# Substitutions in a minibinder against polyamine aminopropyltransferase

A site built mostly from loops poses a mixed chemical problem: a binder has to cover exposed nonpolar surface while finding partners for the polar groups that it shields from water. This site, on a polyamine aminopropyltransferase from Bacillota, sets a proline and a tyrosine among amides, hydroxyls, carboxylates and a histidine. All structures and binding effects described here are computed predictions, and none is an experimental measurement.

Target sequence: MGTFHENDLISLYLSELKEIENIKSERQAIQLYIHPVLGKVLVINDEIQHIENYQCIYHEMLVHLPISFIPYPQQALIIGGGSLFSAYELLKYTSITKVVLCDYDPAVISLMEKNYPHVEKVLTDKRFHYINSDAKKYLEVETNQYDIIINDCFNIIKEVSPSGKPLADLLFEKLTHNGICSDIIYRHIFDQETTCATLEKMKAYSNVCFSLVTVPEYPGILHLEVLWGKNDKLKQTARNACNLEQFQSHMFQYYNPTMLPYYLYLPKYLDAVFNK

Starting minibinder, 93 residues: GLEELAKKLKELGKKGKNASEEDREEALKIALEGMEVASKNLDDAELMAVSFYANLKKMGLSEEDLAEFMEAAHKAVNEGRKVAEAEEAAEKQ

Folding the sequences together gives this model.
């Protein structure tokens, strides 16, 4: 119960875990623990999904980094993200008129509602719309377009739609003029095949940039954040956040929009793969 | 044009919370007119929406007046997006 096997190569041991929820949905095995330092720890199918006290690092980078390139974001789509932290961050923007979350397991949302105070704020916001569906199927029939698309679920190059289209391309097609997609490659050094394949796919897009994210539940391990889309500011060398007035100091626990150019980084060991 | 309207609003915005009711009424009028002008270009509409909202909020406009501005801003950005999309289509012909 204190050891979490993230894959065949690495495990994390957490002492002092106390189980407070244990449910099995039609889709997944879901547990919630409490830890004296990390707060609540959500586990799905034996993998840690987030920790309460530092989830802001992951969710703020996933949402606010890409949105900083979009002066007036109006419509957003989240793929997965049933914890509703990404939706919570998006709804902080007054320009946002619609946030659609497509996730096929309502049991996660129900557990989050029972245990996390941010969930009521998301579920009662009239701008928020939950779609209980397989996102790959939904996206092939959906005609709406979005200024920002947050992938908080699937591997963008391994997942394909029913028609055989890679998820990365499907998401790109759903962008408005100047829209941006965001994704994070978890533990990229332990999954070099997926990382290299993703970087090769990203060469097909005109507008791409990268960042790094590290979180306490993956100590000493880096995640690679990938931004791609129709917004040409992604490829510019000198960048400032476009919507600084909306970034009041109390919006963030981790992200600092005045530091935007310093977040944007592709490690040298990946540079030859992407820029070759 | 748009540059003159933006300058006027910025000057009014410098008053901040010291703005009179007449200043706030003039600022809203300028901001609404500015969004109509800016709607012809997506980049202008986006930048002016952010800048104008910030100045109006700093001046202490009511929630009702800020909502009126936001509705105009949403409309202007949508129109600017349609213009940008039409220009892209014409360039590809």
């Amino acid at each position: 119960m204190g050891t979490f096997h993230e894959n065949d190569l690495i495990s994390l041991y957490l002492s002092e875990l106390k189980e407070i929820e244990n449910i099995k949905s039609e889709r997944q095995a879901i547990q919630l623990y409490i830890h004296p330092v990390l707060g609540k720890v959500l586990v799905i199918n034996d993998e840690i999904q987030h920790i309460e006290n530092y989830q802001c690092i992951y969710h703020e980078m996933l949402v606010h980094l890409p949105i900083s390139f979009i002066p007036y974001p109006q419509q957003a789509l989240i793929i997965g993200g049933g914890s509703l932290f990404s939706a919570y961050e998006l709804l902080k923007y007054t320009s946002i008129t619609k946030v659609v979350l497509c996730d096929y397991d309502p049991a996660v949302i129900s557990l989050m509602e029972k245990n996390y105070p941010h969930v009521e704020k998301v579920l009662t916001d009239k701008r928020f719309h939950y779609i209980n569906s397989d996102a790959k199927k939904y996206l092939e029939v959906e005609t709406n377009q979005y200024d920002i698309i947050i992938n908080d679920c699937f591997n963008i190059i391994k997942e394909v739609s029913p028609s055989g289209k890679p998820l990365a391309d499907l998401l790109f097609e759903k962008l408005t003029h100047n829209g941006i997609c965001s994704d994070i490659i978890y533990r990229h050094i332990f999954d070099q095949e997926t990382t290299c394949a993703t970087l090769e796919k990203m060469k097909a897009y005109s507008n791409v940039c990268f960042s790094l994210v590290t979180v306490p539940e993956y100590p000493g391990i880096l995640h690679l954040e990938v931004l791609w889309g129709k917004n040409d500011k992604l490829k510019q060398t000198a960048r400032n956040a476009c919507n600084l007035e909306q970034f009041q100091s109390h919006m963030f626990q981790y992200y600092n929009p005045t530091m935007l150019p310093y977040y944007l980084y592709l490690p040298k060991y990946l540079d030859a793969v992407f820029n070759k | 044009g748009l540059e003159e309207l933006a300058k006027k609003l910025k000057e009014l915005g410098k008053k901040g919370k010291n703005a009179s009711e007449e200043d706030r009424e003039e600022a809203l009028k300028i901001a609404l007119e500015g969004m109509e002008v800016a709607s012809k270009n997506l980049d202008d509409a986006e930048l002016m929406a952010v800048s104008f909202y910030a100045n109006l909020k700093k001046m202490g406009l009511s929630e009702e007046d800020l909502a009126e501005f936001m509705e105009a801003a949403h409309k202007a950005v949508n129109e600017g997006r349609k213009v940008a999309e039409a220009e892209e289509a014409a360039e590809k012909q």

The binder meets the site with helices 3 and 4. Its E46, A49, M70, A73, H74 and V77 surround target Y72, with E46 also lying against target P71. Binder R81 forms a salt bridge with target D147, binder L42, A84 and E88 gather around target H177, and binder A54 rests on target E245. Each mutant is made from, and compared with, the parent sequence, meaning the best design so far.

1. A54Q with H74R is predicted to weaken binding greatly. In the parent sequence, A54 on helix 3 touches target E245, while H74 on helix 4 hydrogen-bonds to target Y72 and lies against Y72, S95 and T97. The mutant has no reliable bound arrangement, so its new contacts are unknown. Both replacements are longer and more flexible and may fit these surfaces poorly, but their effects cannot be separated.

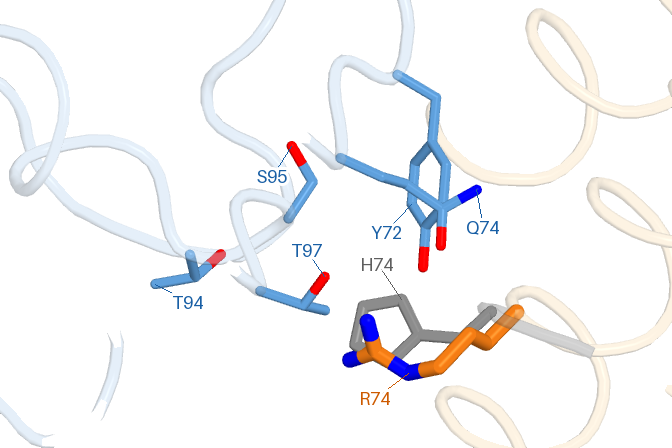
Binder H74R near target Y72, S95 and T97, with the old side chain gray, the new one orange and target residues blue. Throughout, dashed lines are the polar contacts of just the one model drawn; the description keeps to bonds found in a majority of the models.

2. With E46L and M70Q, computed binding goes down sharply. Binder E46 on helix 3 originally lies against target P71 and Y72, and M70 on helix 4 against target Y72 and T94. The pair removes a polar group from one position and adds one at the other. The mutant cannot be placed on the target with confidence, and a double substitution does not show which change is responsible.

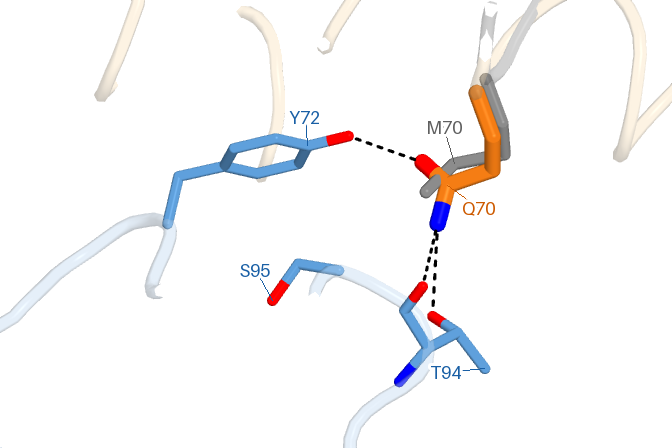
Binder M70Q beside target Y72, T94 and S95.

3. The combination of E46I and V77T is predicted to be very harmful. Isoleucine puts a branched hydrocarbon where glutamate met target P71 and Y72. Threonine keeps the shape of binder V77 but brings a hydroxyl to its contact with target Y72 and Q74. No dependable complex emerges, so it is only an inference that position 46 needs a polar tip or that position 77 needs a nonpolar one.

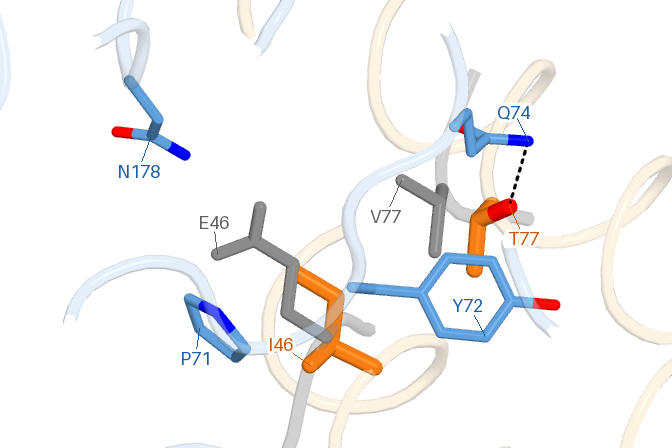
Binder E46I and V77T with target P71, Y72, Q74 and N178.

4. Pairing E46W with N78E sends computed binding far down. Tryptophan is much bulkier than the glutamate beside target P71 and Y72, while binder N78, which only grazes target Q74 from helix 4, becomes negatively charged. The new contacts are uncertain. Leucine, isoleucine and tryptophan at position 46 have now all appeared in losing mutants, which suggests that hydrophobicity is unhelpful there, although each came with a second substitution.

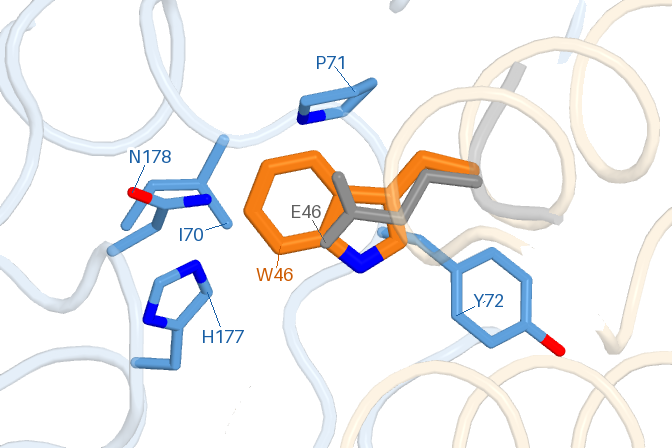
Binder E46W among target I70, P71, Y72, H177 and N178.

5. A49M together with A73V is predicted to weaken binding severely. These binder alanines, on helices 3 and 4 respectively, both touch target Y72. An alanine in contact with a ring implies that the helix backbone is close to it, so larger side chains may crowd the tyrosine out. That reading is tentative, since the mutant has no well-defined position on the target.

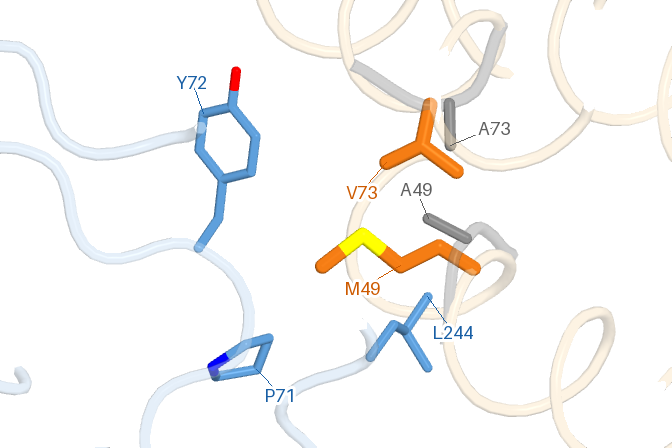
Binder A49M and A73V near target P71, Y72 and L244, with the old binder laid onto the new pose.

6. When H74R is combined with N78K, computed binding again drops steeply. Both substitutions add positive charge to helix 4, one replacing the histidine hydrogen-bonded to target Y72 and the other an asparagine at the edge of target Q74. No trustworthy geometry is available for the mutant. The target residues that these positions originally touch are neutral, so the new charges may lack partners.

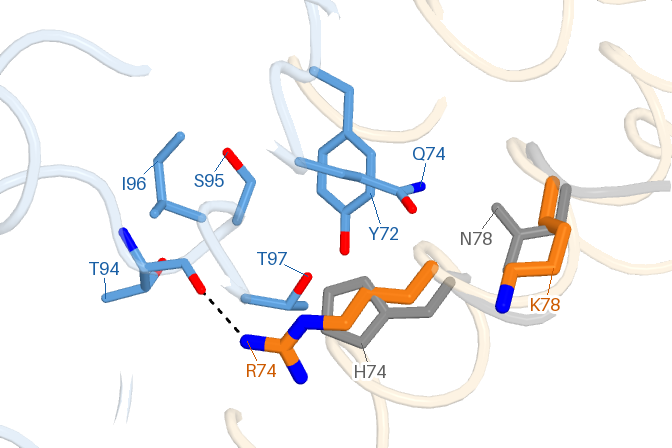
Binder H74R and N78K with target Y72, Q74, S95 and T97.

7. A67K plus H74R is predicted to be strongly harmful. Binder A67 on helix 4 has no persistent contact with the target, and the mutant gives no convincing complex to inspect. H74R has now fared badly with three different companions. It is never tested alone, but the simplest inference is that a compact histidine ring fits against target Y72, S95 and T97 better than a long, charged arginine.

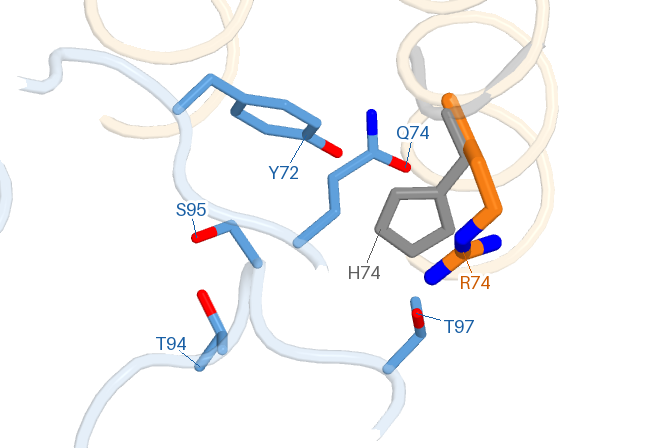
Binder H74R beside target Y72, Q74, T94, S95 and T97.

8. For A49V with V50L, computed binding goes down by a large margin. On helix 3, A49 sits against target Y72, and V50 lightly brushes target P71, Y72, N243, E245 and Q246. Extra hydrocarbon can fill a gap, but it can also hold two surfaces apart. The mutant's placement is unresolved, though crowding would be consistent with both valine and methionine at position 49. The starting design remains the parent sequence.

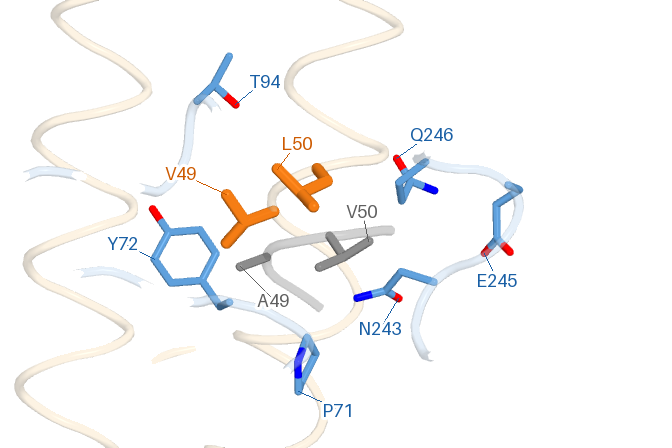
Binder A49V and V50L with target P71, Y72, N243, E245 and Q246.

9. A54S with R81K is predicted to strengthen binding. On helix 3, the serine lies against target Q246, whereas the alanine touched E245. On helix 4, lysine keeps arginine's hydrogen bond to target Q74 and its salt bridge with D147, while giving up the contact with T176. Position 54 stays small and position 81 stays positive, which may explain why the changes are tolerated, but the contacts do not clearly explain the gain. Both substitutions enter the parent sequence.

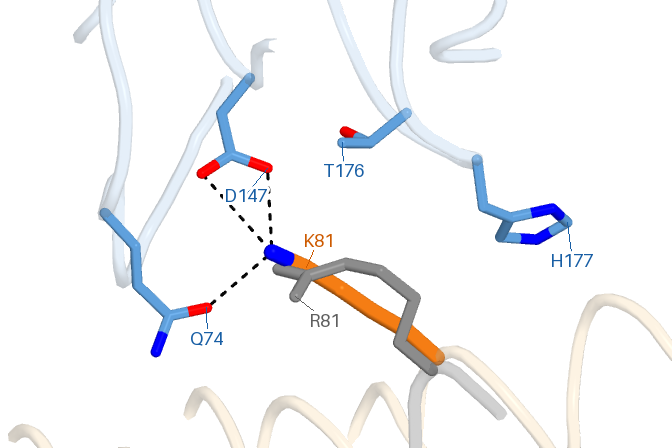
Binder R81K with target Q74, D147, T176 and H177.

10. Introducing Y53Q and V77E makes computed binding fall markedly. In the parent sequence, Y53 on helix 3 rests against target F247, and V77 against target Y72 and Q74. The mutant trades an aromatic ring for an amide and a small hydrocarbon for a carboxylate, and it settles into no reliable orientation. Burying polarity at position 77 may be costly, as the V77T mutant also hints, but neither mutant isolates that effect.

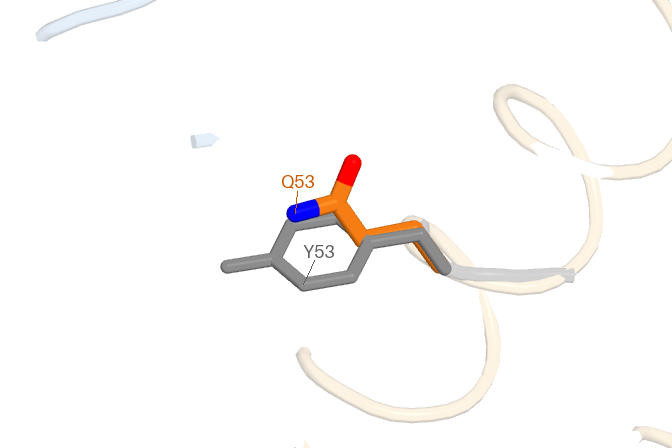
Binder Y53Q, with the old binder laid onto the new pose and no target residue close enough to be drawn.

11. L47T alone is predicted to weaken binding greatly. Binder L47 on helix 3 has no consistent target contact in the parent sequence, and the mutant's contacts cannot be assigned, so the interface offers no direct explanation. Threonine is less hydrophobic than leucine and less favorable in a helix. It may therefore unsettle the segment that presents binder E46, A49 and V50 to the target.

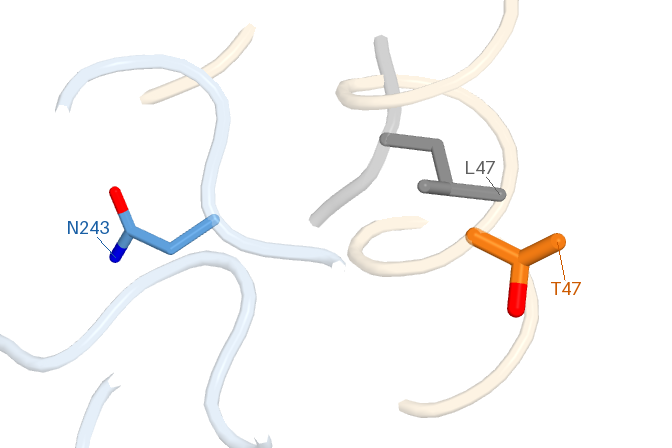
Binder L47T near target N243.

12. S51H combined with K81D is predicted to be highly harmful. Binder S51 on helix 3 makes no lasting target contact, whereas K81 hydrogen-bonds to target Q74 and pairs with D147. Aspartate is shorter and would be expected to repel that carboxylate. Charge reversal is a plausible cause, since both arginine and lysine form the salt bridge, but the complex is poorly defined and the larger residue at position 51 may contribute.

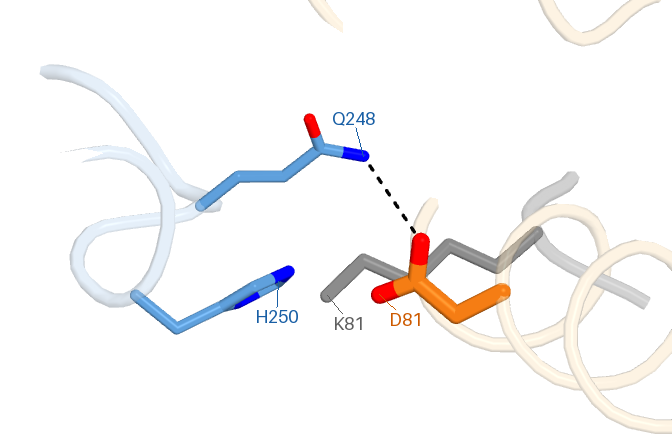
Binder K81D with target Q248 and H250, with the old binder laid onto the new pose.

13. With E46Q and M70Q, computed binding goes up sharply. Binder E46 simply lay against target P71 and Y72, but Q46 stays against P71 and hydrogen-bonds to its backbone and to target N178. Binder Q70 keeps methionine's contact with target Y72 and adds hydrogen bonds to Y72 and T94, including the T94 backbone. Binder V50 also settles against Y72. A glutamine amide can donate as well as accept hydrogen bonds, which probably suits these exposed loops. M70Q also appeared in the losing mutant with E46L, pointing to the importance of position 46, although that mutant had an earlier parent sequence. Both glutamines are carried forward.

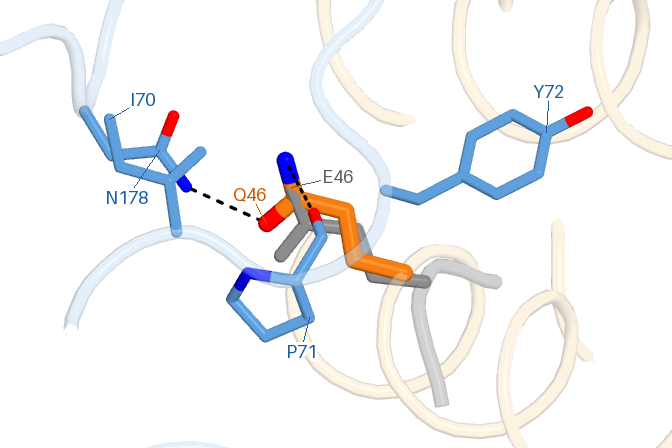
Binder E46Q with target I70, P71, Y72 and N178.

14. L42A with V50Y is predicted to weaken binding substantially. On helix 3, A42 still touches target H177. Binder Y50 keeps contact with target P71, N243 and Q246 and hydrogen-bonds to the backbone of E245 and Q246, while binder D43 gains a hydrogen bond to H177. However, binder positions 50 and 73 lose contact with target Y72, Q70 loses its hydrogen bond to Y72, and Q46 loses its bond to the P71 backbone. The larger ring may shift the binder away from the central loop, a cost that the new bonds apparently do not repay, though L42A could share the blame.

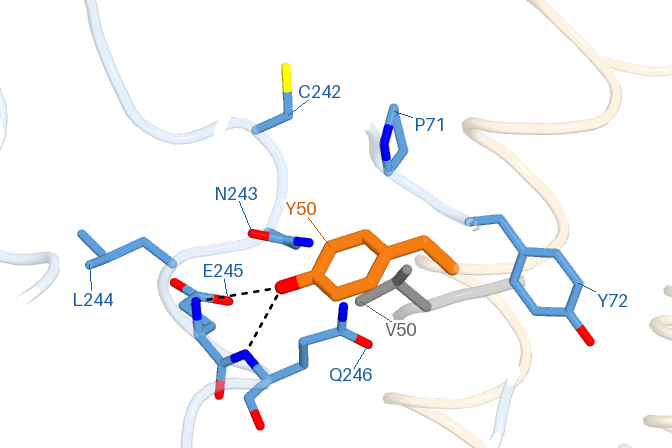
Binder V50Y among target P71, Y72, N243, E245 and Q246.

15. Y53E on its own is predicted to be helpful. In the current parent sequence, Y53 on helix 3 only skims target T94, whereas glutamate hydrogen-bonds to both Y72 and T94. In exchange, binder Q70 and H74 lose their hydrogen bonds to Y72, and Q70 loses its bond to the T94 backbone. A carboxylate is a strong acceptor for hydroxyl groups, so E53 may be a better partner than those it displaces. The substitution is kept.

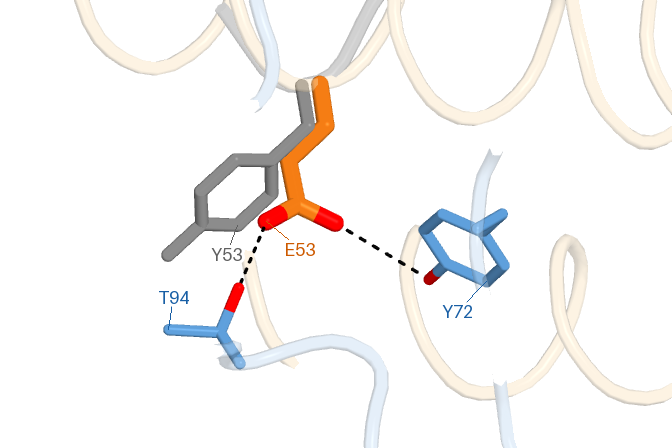
Binder Y53E beside target Y72 and T94.

The best design overall carries E46Q, Y53E, A54S, M70Q and R81K, and its predicted binding is far stronger than that of the starting design, with a confidently modelled interface.

Final sequence: GLEELAKKLKELGKKGKNASEEDREEALKIALEGMEVASKNLDDAQLMAVSFESNLKKMGLSEEDLAEFQEAAHKAVNEGKKVAEAEEAAEKQ

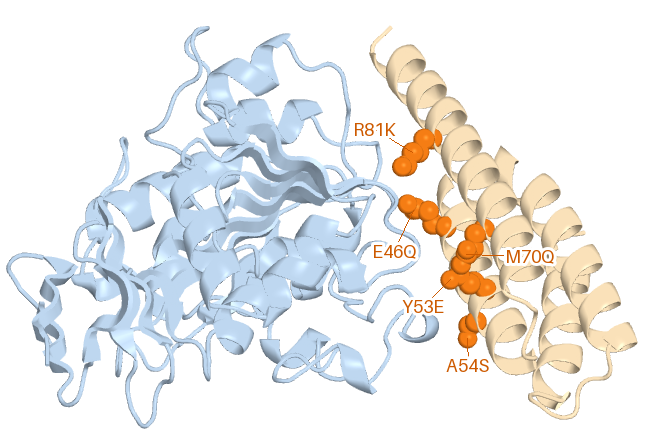
The whole final complex, with the target pale blue, the binder pale orange and the side chains that differ from the start as orange spheres.

The predictions favor a binder that fits closely around target P71 and Y72 and supplies partners for the nearby polar groups. Small nonpolar side chains provide the fit: alanine at binder positions 49 and 73, and valine at 50. Glutamine at 46 reaches the target's P71 backbone and N178, and glutamate at 53 pairs with target Y72 and T94. Glutamine at 70 arrives as part of a large predicted gain, but it is not among the final design's main contacts, so its own value is uncertain.

Around this center, the predictions favor keeping binder H74, V77 and N78, which all meet target Q74 in the final complex, and a positive side chain at 81 opposite target D147. Binder L42 and A84 cover target H177, D43 hydrogen-bonds to target N178, and the small S54 lies against target E245. Leucine is preferred to threonine at binder position 47, where it ends up touching target P71.

The predictions disfavor hydrophobic replacements at binder position 46, added bulk at 49, 50 or 73, arginine at 74, polar groups at 77 and negative charge at 81. These cautions come from paired substitutions, so each is provisional. Taken together, the results suggest that new hydrogen bonds improve computed binding when they leave the close packing around target Y72 intact.